A binder for this site on the KINB signaling pathway activation protein from Bacillaceae faces a mixed chemical surface. Leucines, isoleucines and aromatic rings lie among charged side chains, with a lysine-rich stretch on one side and an acidic helix on the other. The problem is to cover the oily parts without burying a charge that has no partner.

The target sequence: MNVITNFREKRRAKQITFEKSLLKELKILQLKSQLKDSFSYFIDADTHQRKAREDYCFELAVETYLLGARYSRFGFYGEPIESVKKRSAKETEWLAYLFYSSVFGRRDDIQTEPFNQCKSFLHNWWLDGYVKGERRHRLRLSK

The starting minibinder, 64 residues long, met it with two helices: SERRRRLEDQLEVTSSLYRHLLDFTQDVIALGLEEGPNGEQNREFIEFAERMAEKIESLEPALA

Every verdict on binding here was computed from a predicted structure, with nothing measured. Each design was compared with the parent sequence, meaning the best one up to that point, and all mutations were in the binder.

The first design combined D23N in helix 1 with P61A in helix 2. D23 had rested against target I16 and formed a salt bridge with target K20, while P61 had no lasting contact with the target. The modelled interaction became much stronger, and both mutations were kept. N23 lay against I16 and K20 without the salt bridge, and A61 stayed off the interface. A neutral amide may be cheaper to bury, and replacing proline may have steadied the helix, but the two effects cannot be separated here.

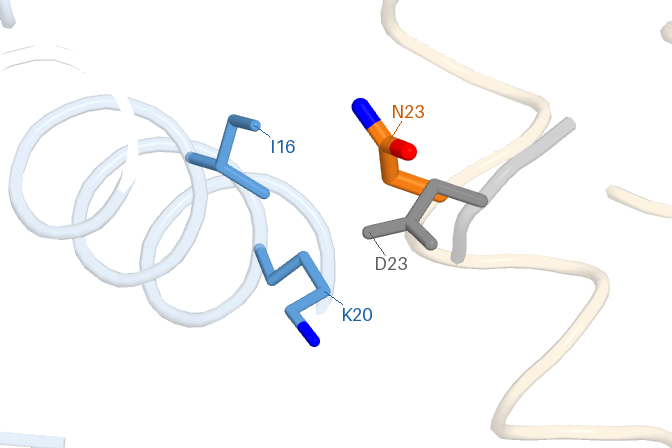
D23N beside target I16 and K20, with the old side chain in gray, the new one in orange and target residues in blue. Only one of the repeated predictions is pictured each time, with dashes for its possible hydrogen bonds; the text counts only contacts that most of the models share.

Next came N23L, at that same spot by target I16 and K20, and E40D, which shortened a helix 2 glutamate lying on target L29. Predicted binding hardly moved, so the parent sequence stayed. L23 touched only I16, and D40 still reached L29. Position 23 apparently did not require a polar side chain.

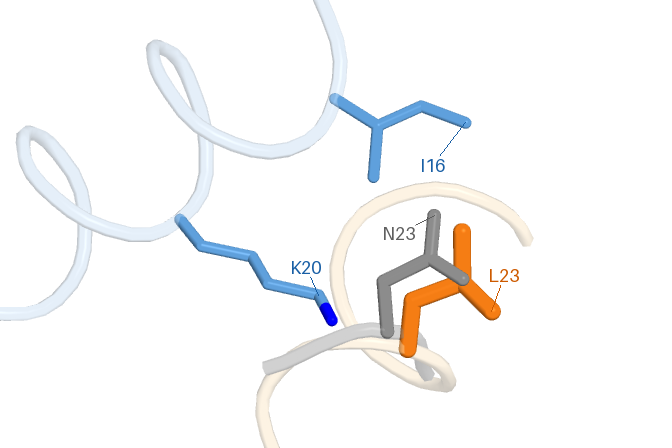
N23L with target I16 and K20.

L17A trimmed a leucine in the middle of helix 1 that had pressed against target E59 and V62. This strengthened the modelled interaction and was carried forward. A17 sat against target E59 and E63, binder S16 and H20 gained hydrogen bonds to E63, and binder V13 reached target L60. The smaller side chain probably let the helix settle closer to the acidic surface, bringing its polar neighbours within range.

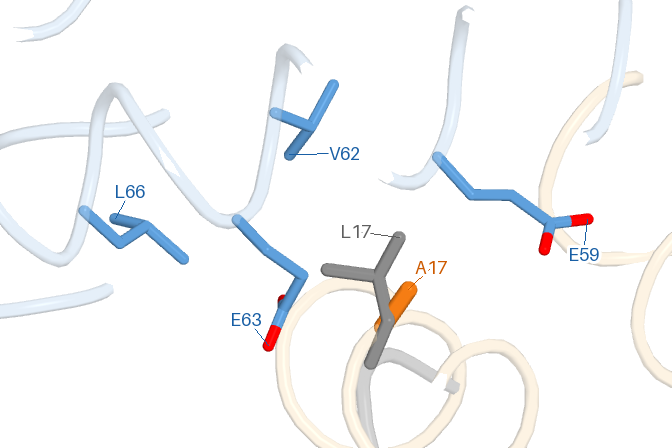
L17A among target E59, V62, E63 and L66.

Two helix 2 mutations followed, Q41E and K55R. Q41 had lain along target K27 and L29, hydrogen bonding to the backbone of I28 and L29, and K55 had paired with target E59. The computed result matched the parent sequence, and neither was adopted. Both new residues preserved the old contacts, with R55 also touching target Y56, which may be why so little changed.

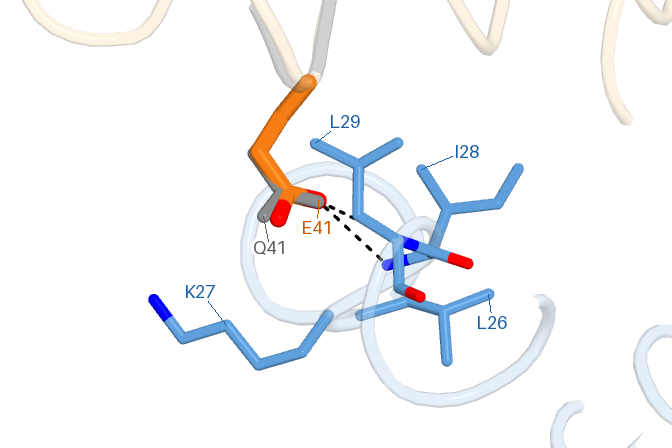
Q41E next to target L26, K27, I28 and L29.

H20R replaced a helix 1 histidine that hydrogen bonded to target E63 and leaned on target L66. The modelled interaction got weaker. Arginine formed a salt bridge with E63 and touched target E19, but the L66 contact disappeared, as did the hydrogen bond from binder S16 to E63. A new charge pair seemingly could not make up for the fit of the compact ring.

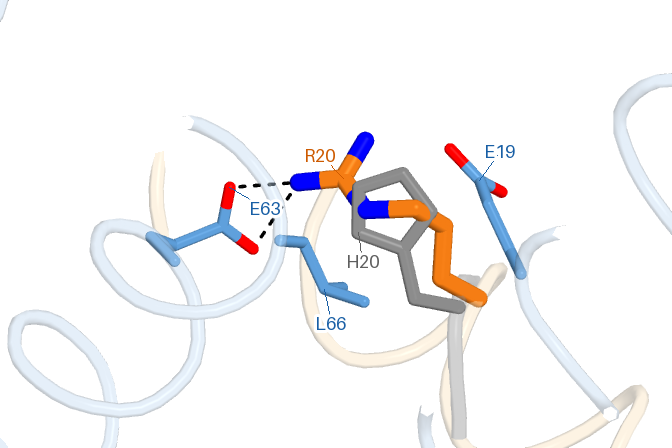
H20R with target E19, E63 and L66.

Another design changed the same histidine with H20N and added E40R, reversing the charge beside target L29. Predicted binding fell sharply. The contacts do not explain it well, since N20 kept target E63 and L66, and R40 kept L29. The histidine ring may matter in itself, or arginine may be unwelcome near the target's lysines.

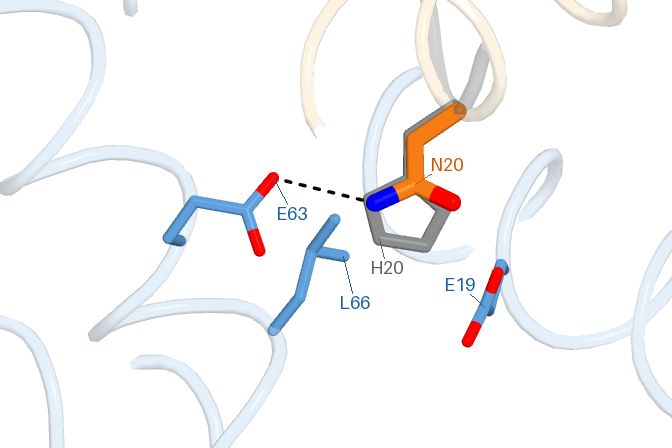
H20N with target E19, E63 and L66.

Q41S and E44A shortened two side chains together. Q41 had made the hydrogen bonds to the target backbone, while E44 had covered target I28 and L29 and formed a salt bridge with K32. The modelled interaction held steady, and the parent sequence was retained. S41 only grazed the target and A44 kept just I28. Those lost polar contacts were perhaps worth little overall because water can satisfy the same groups.

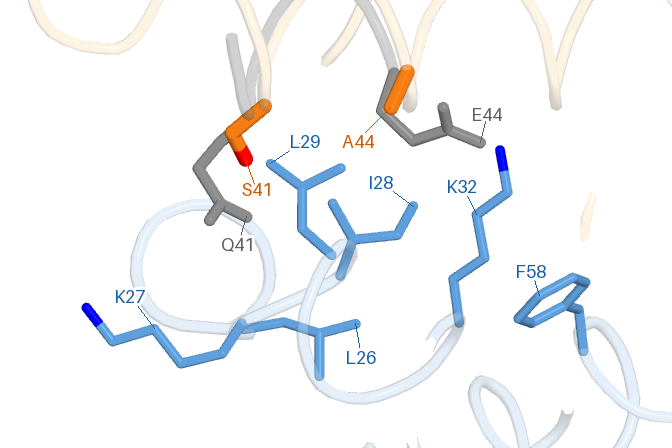
Q41S and E44A near target I28, L29 and K32.

D9T altered a helix 1 residue touching target L98, and R51K altered the helix 2 partner of target D55. There was no appreciable change in predicted strength, and neither mutation was kept. T9 still met L98. The new lysine maintained the salt bridge to D55, though it sat near the target's own K51. Each replacement appeared to do its predecessor's job.

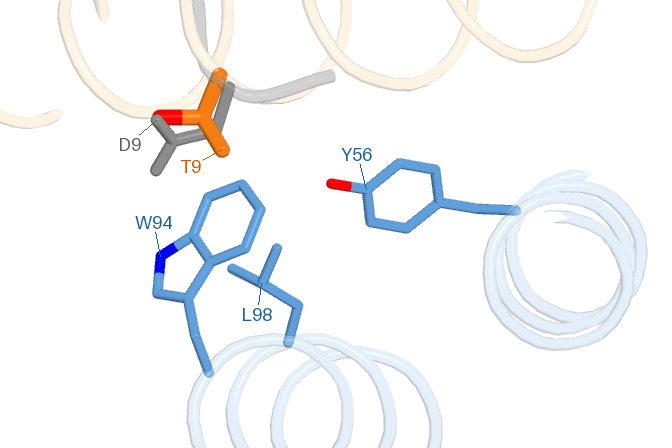
D9T near target Y56, W94 and L98.

The next design exchanged two aromatic rings through F24H and F45W. Binder F24 had contacted target L23 and K24, and F45 had nestled among target L23, L26 and I28. Together they weakened the modelled interaction. H24 kept the old partners, whereas W45 lost L23. This largely oily patch may prefer phenylalanine to a more polar or a larger ring, although either mutation could account for the loss.

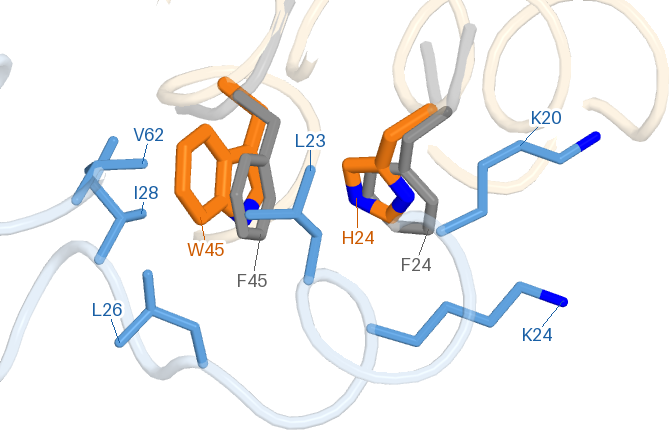
F24H and F45W around target L23, K24, L26 and I28.

L21V shortened a helix 1 leucine resting on target L23, and N38D changed a loop residue that only brushed target K24. The modelled interaction grew stronger, making this the new parent sequence. V21 made only glancing contact with target L23 and V62, D38 had no steady partner, and binder R51 now lay against target D55. These contacts offer no clear explanation. Valine may have eased crowding, or aspartate may have added a general attraction to the lysine-rich stretch.

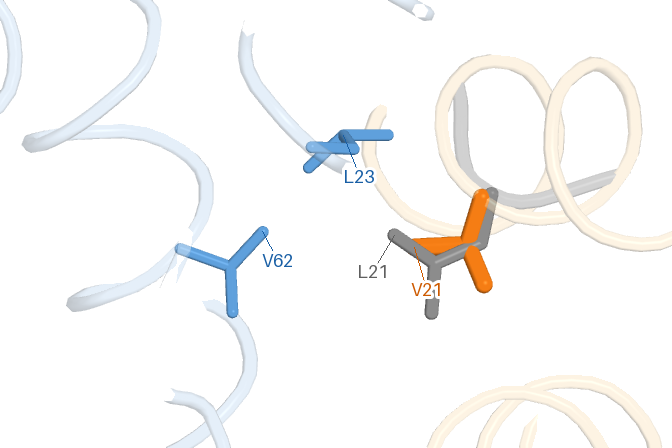
L21V with target L23 and V62.

Q41Y put an aromatic ring where glutamine had followed target K27, I28 and L29 and bonded to the backbone. The result was weaker predicted binding. Tyrosine hydrogen bonded instead to the backbone of target L23, K24 and L26, while binder F24 lost its packing against target K20 and binder E44 its packing against K32. Since serine had been tolerated without the original hydrogen bonds, the ring's bulk is the likelier cause.

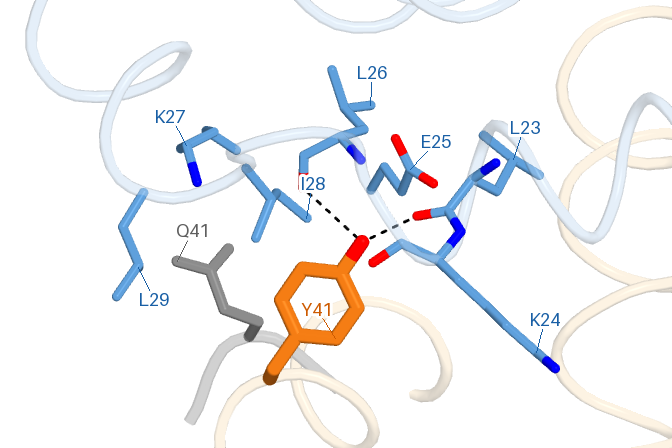
Q41Y along the target stretch from L23 to L29.

V21N and F45L were then paired. V21 had sat at the edge of target L23 and V62, and F45 had spanned target L23, L26 and I28. The modelled interaction became far weaker. L45 reached only I28, N21 skimmed L23, and binder Q41 lost its hydrogen bond to target L29. Poorer coverage of the hydrophobic patch is a plausible reason, as is placing a polar amide beside it.

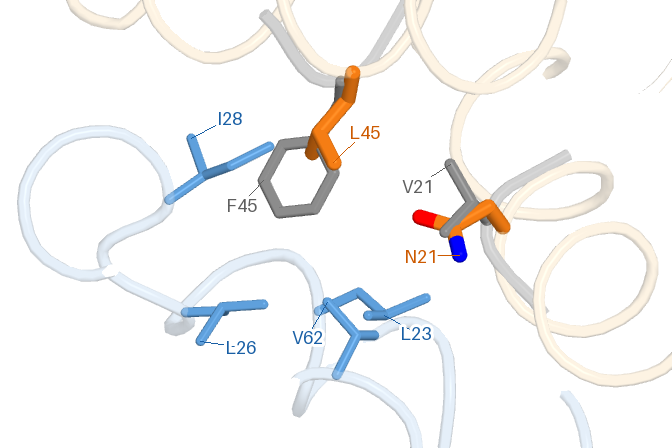
V21N and F45L with target L23, L26, I28 and V62.

Q41R changed the glutamine alongside target K27, I28 and L29, and M52H changed a helix 2 methionine lying against target E59. A large drop in predicted binding followed. R41 shifted to the backbone of target K24, and H52 hydrogen bonded to E59. As with tyrosine at 41, binder F24 lost target K20, hinting that a large residue there disturbs its neighbours, though this pair alone could not assign the cost.

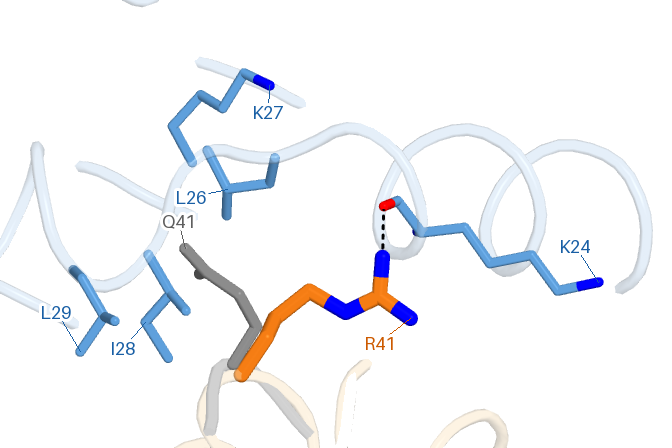
Q41R near target K24, K27, I28 and L29.

Early in helix 1, D9L and E12F swapped two acids for hydrophobic residues. D9 had touched target L98, and E12 had scarcely reached target W94. The modelled interaction was essentially unchanged, leaving the parent sequence in place. F12 settled against W94, but L9 made only faint contacts, so a gain and a loss may have cancelled.

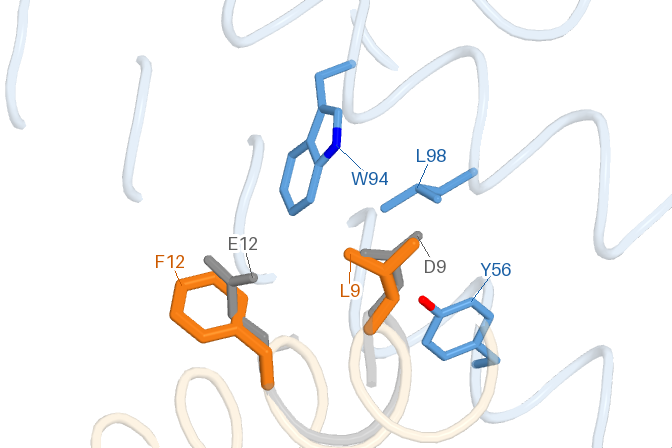
D9L and E12F with target Y56, W94 and L98.

M52H was also made alone, again replacing the methionine against target E59. Binding was predicted to weaken, even though histidine kept that contact and added a hydrogen bond. Flexible methionine may fit better beside a glutamate already served by binder T14 and K55. The loss was smaller than when Q41R accompanied it, suggesting that the arginine had carried its own cost.

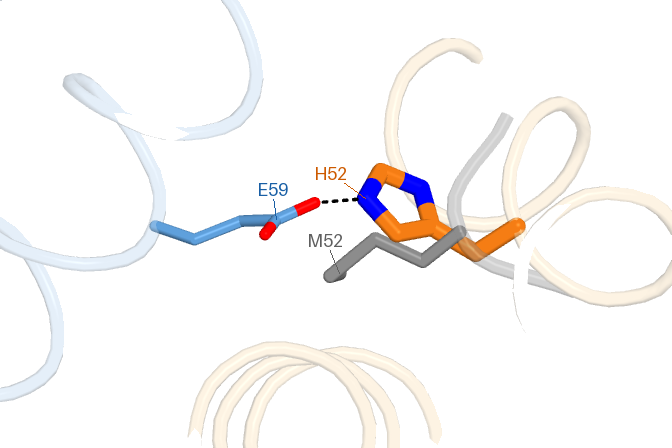
M52H beside target E59.

T14R and S16H enlarged two small helix 1 residues, which had hydrogen bonded to target E59 and E63 respectively. They left the modelled interaction much weaker. R14 formed a salt bridge with E59 and H16 still bonded to E63, but binder V13 lost target Y56 and L60, and binder D9 lost target L98. The added bulk probably propped the helix away from the surface.

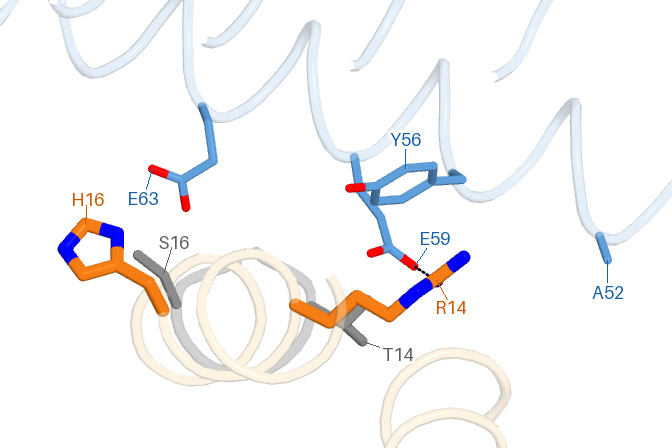
T14R and S16H with target A52, Y56, E59 and E63.

V13F enlarged a valine seated among target Y56, L60 and W94, while E44V replaced the glutamate by target I28, L29 and K32. In the model, this pair bound more weakly. F13 touched more of the target, adding E59, E63 and L95, yet binder S16 lost its hydrogen bond to E63 and binder D9 lost target L98. V44 met target I28 and F58 but gave up the salt bridge. Because that bridge had seemed dispensable with E44A, crowding at position 13 is a reasonable, unproven explanation.

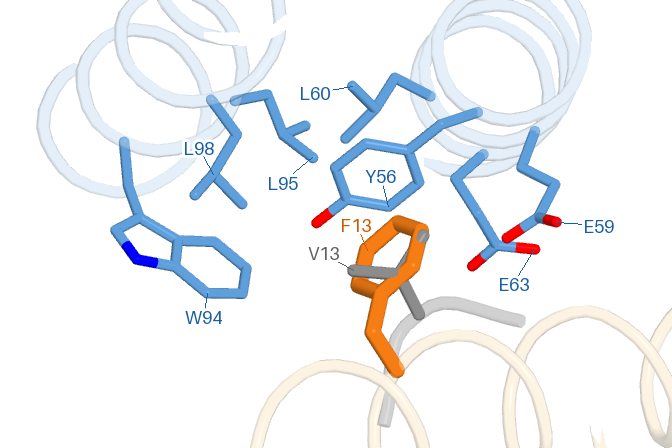
V13F among target Y56, E59, L60, E63, W94 and L95.

The best design overall carried L17A, L21V, D23N, N38D and P61A. Its interface was confidently predicted, and its modelled interaction was much stronger than that of the starting binder.

Its sequence: SERRRRLEDQLEVTSSAYRHVLNFTQDVIALGLEEGPDGEQNREFIEFAERMAEKIESLEAALA

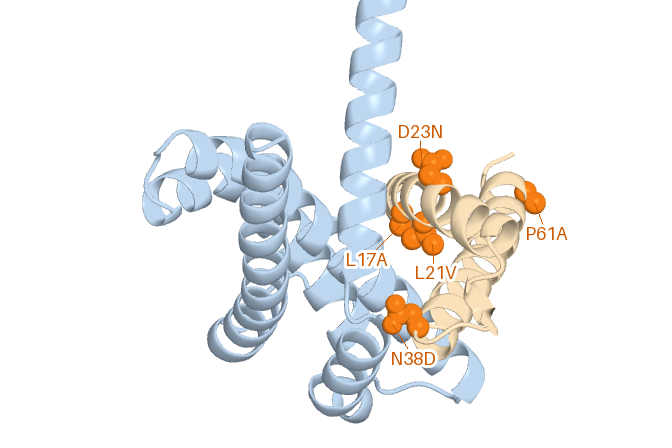
The final complex, with the target in pale blue, the binder in pale orange and side chains that differ from the start as orange spheres.

The predictions favor a binder that lies close to the target's acidic helix. That means alanine at 17, the clearest single gain, with compact neighbours: V13 against target Y56, L60 and W94, and T14 and S16 hydrogen bonding to target E59 and E63. Histidine at 20 suits target E63 and L66, and methionine at 52 suits target E59, with positive residues at binder 51 and 55 pairing with target D55 and E59. Over the hydrophobic patch of target L23, L26 and I28, the models favor phenylalanines at binder 24 and 45. A neutral residue at 23 with alanine at 61, and valine at 21 with aspartate at 38, are supported only as pairs.

Binder positions 9, 12, 41 and 44 offer some freedom, provided 41 stays modest in size. The predictions argue against adding bulk along the middle of helix 1, uncovering the hydrophobic patch, or trading a snug fit for an extra hydrogen bond or salt bridge.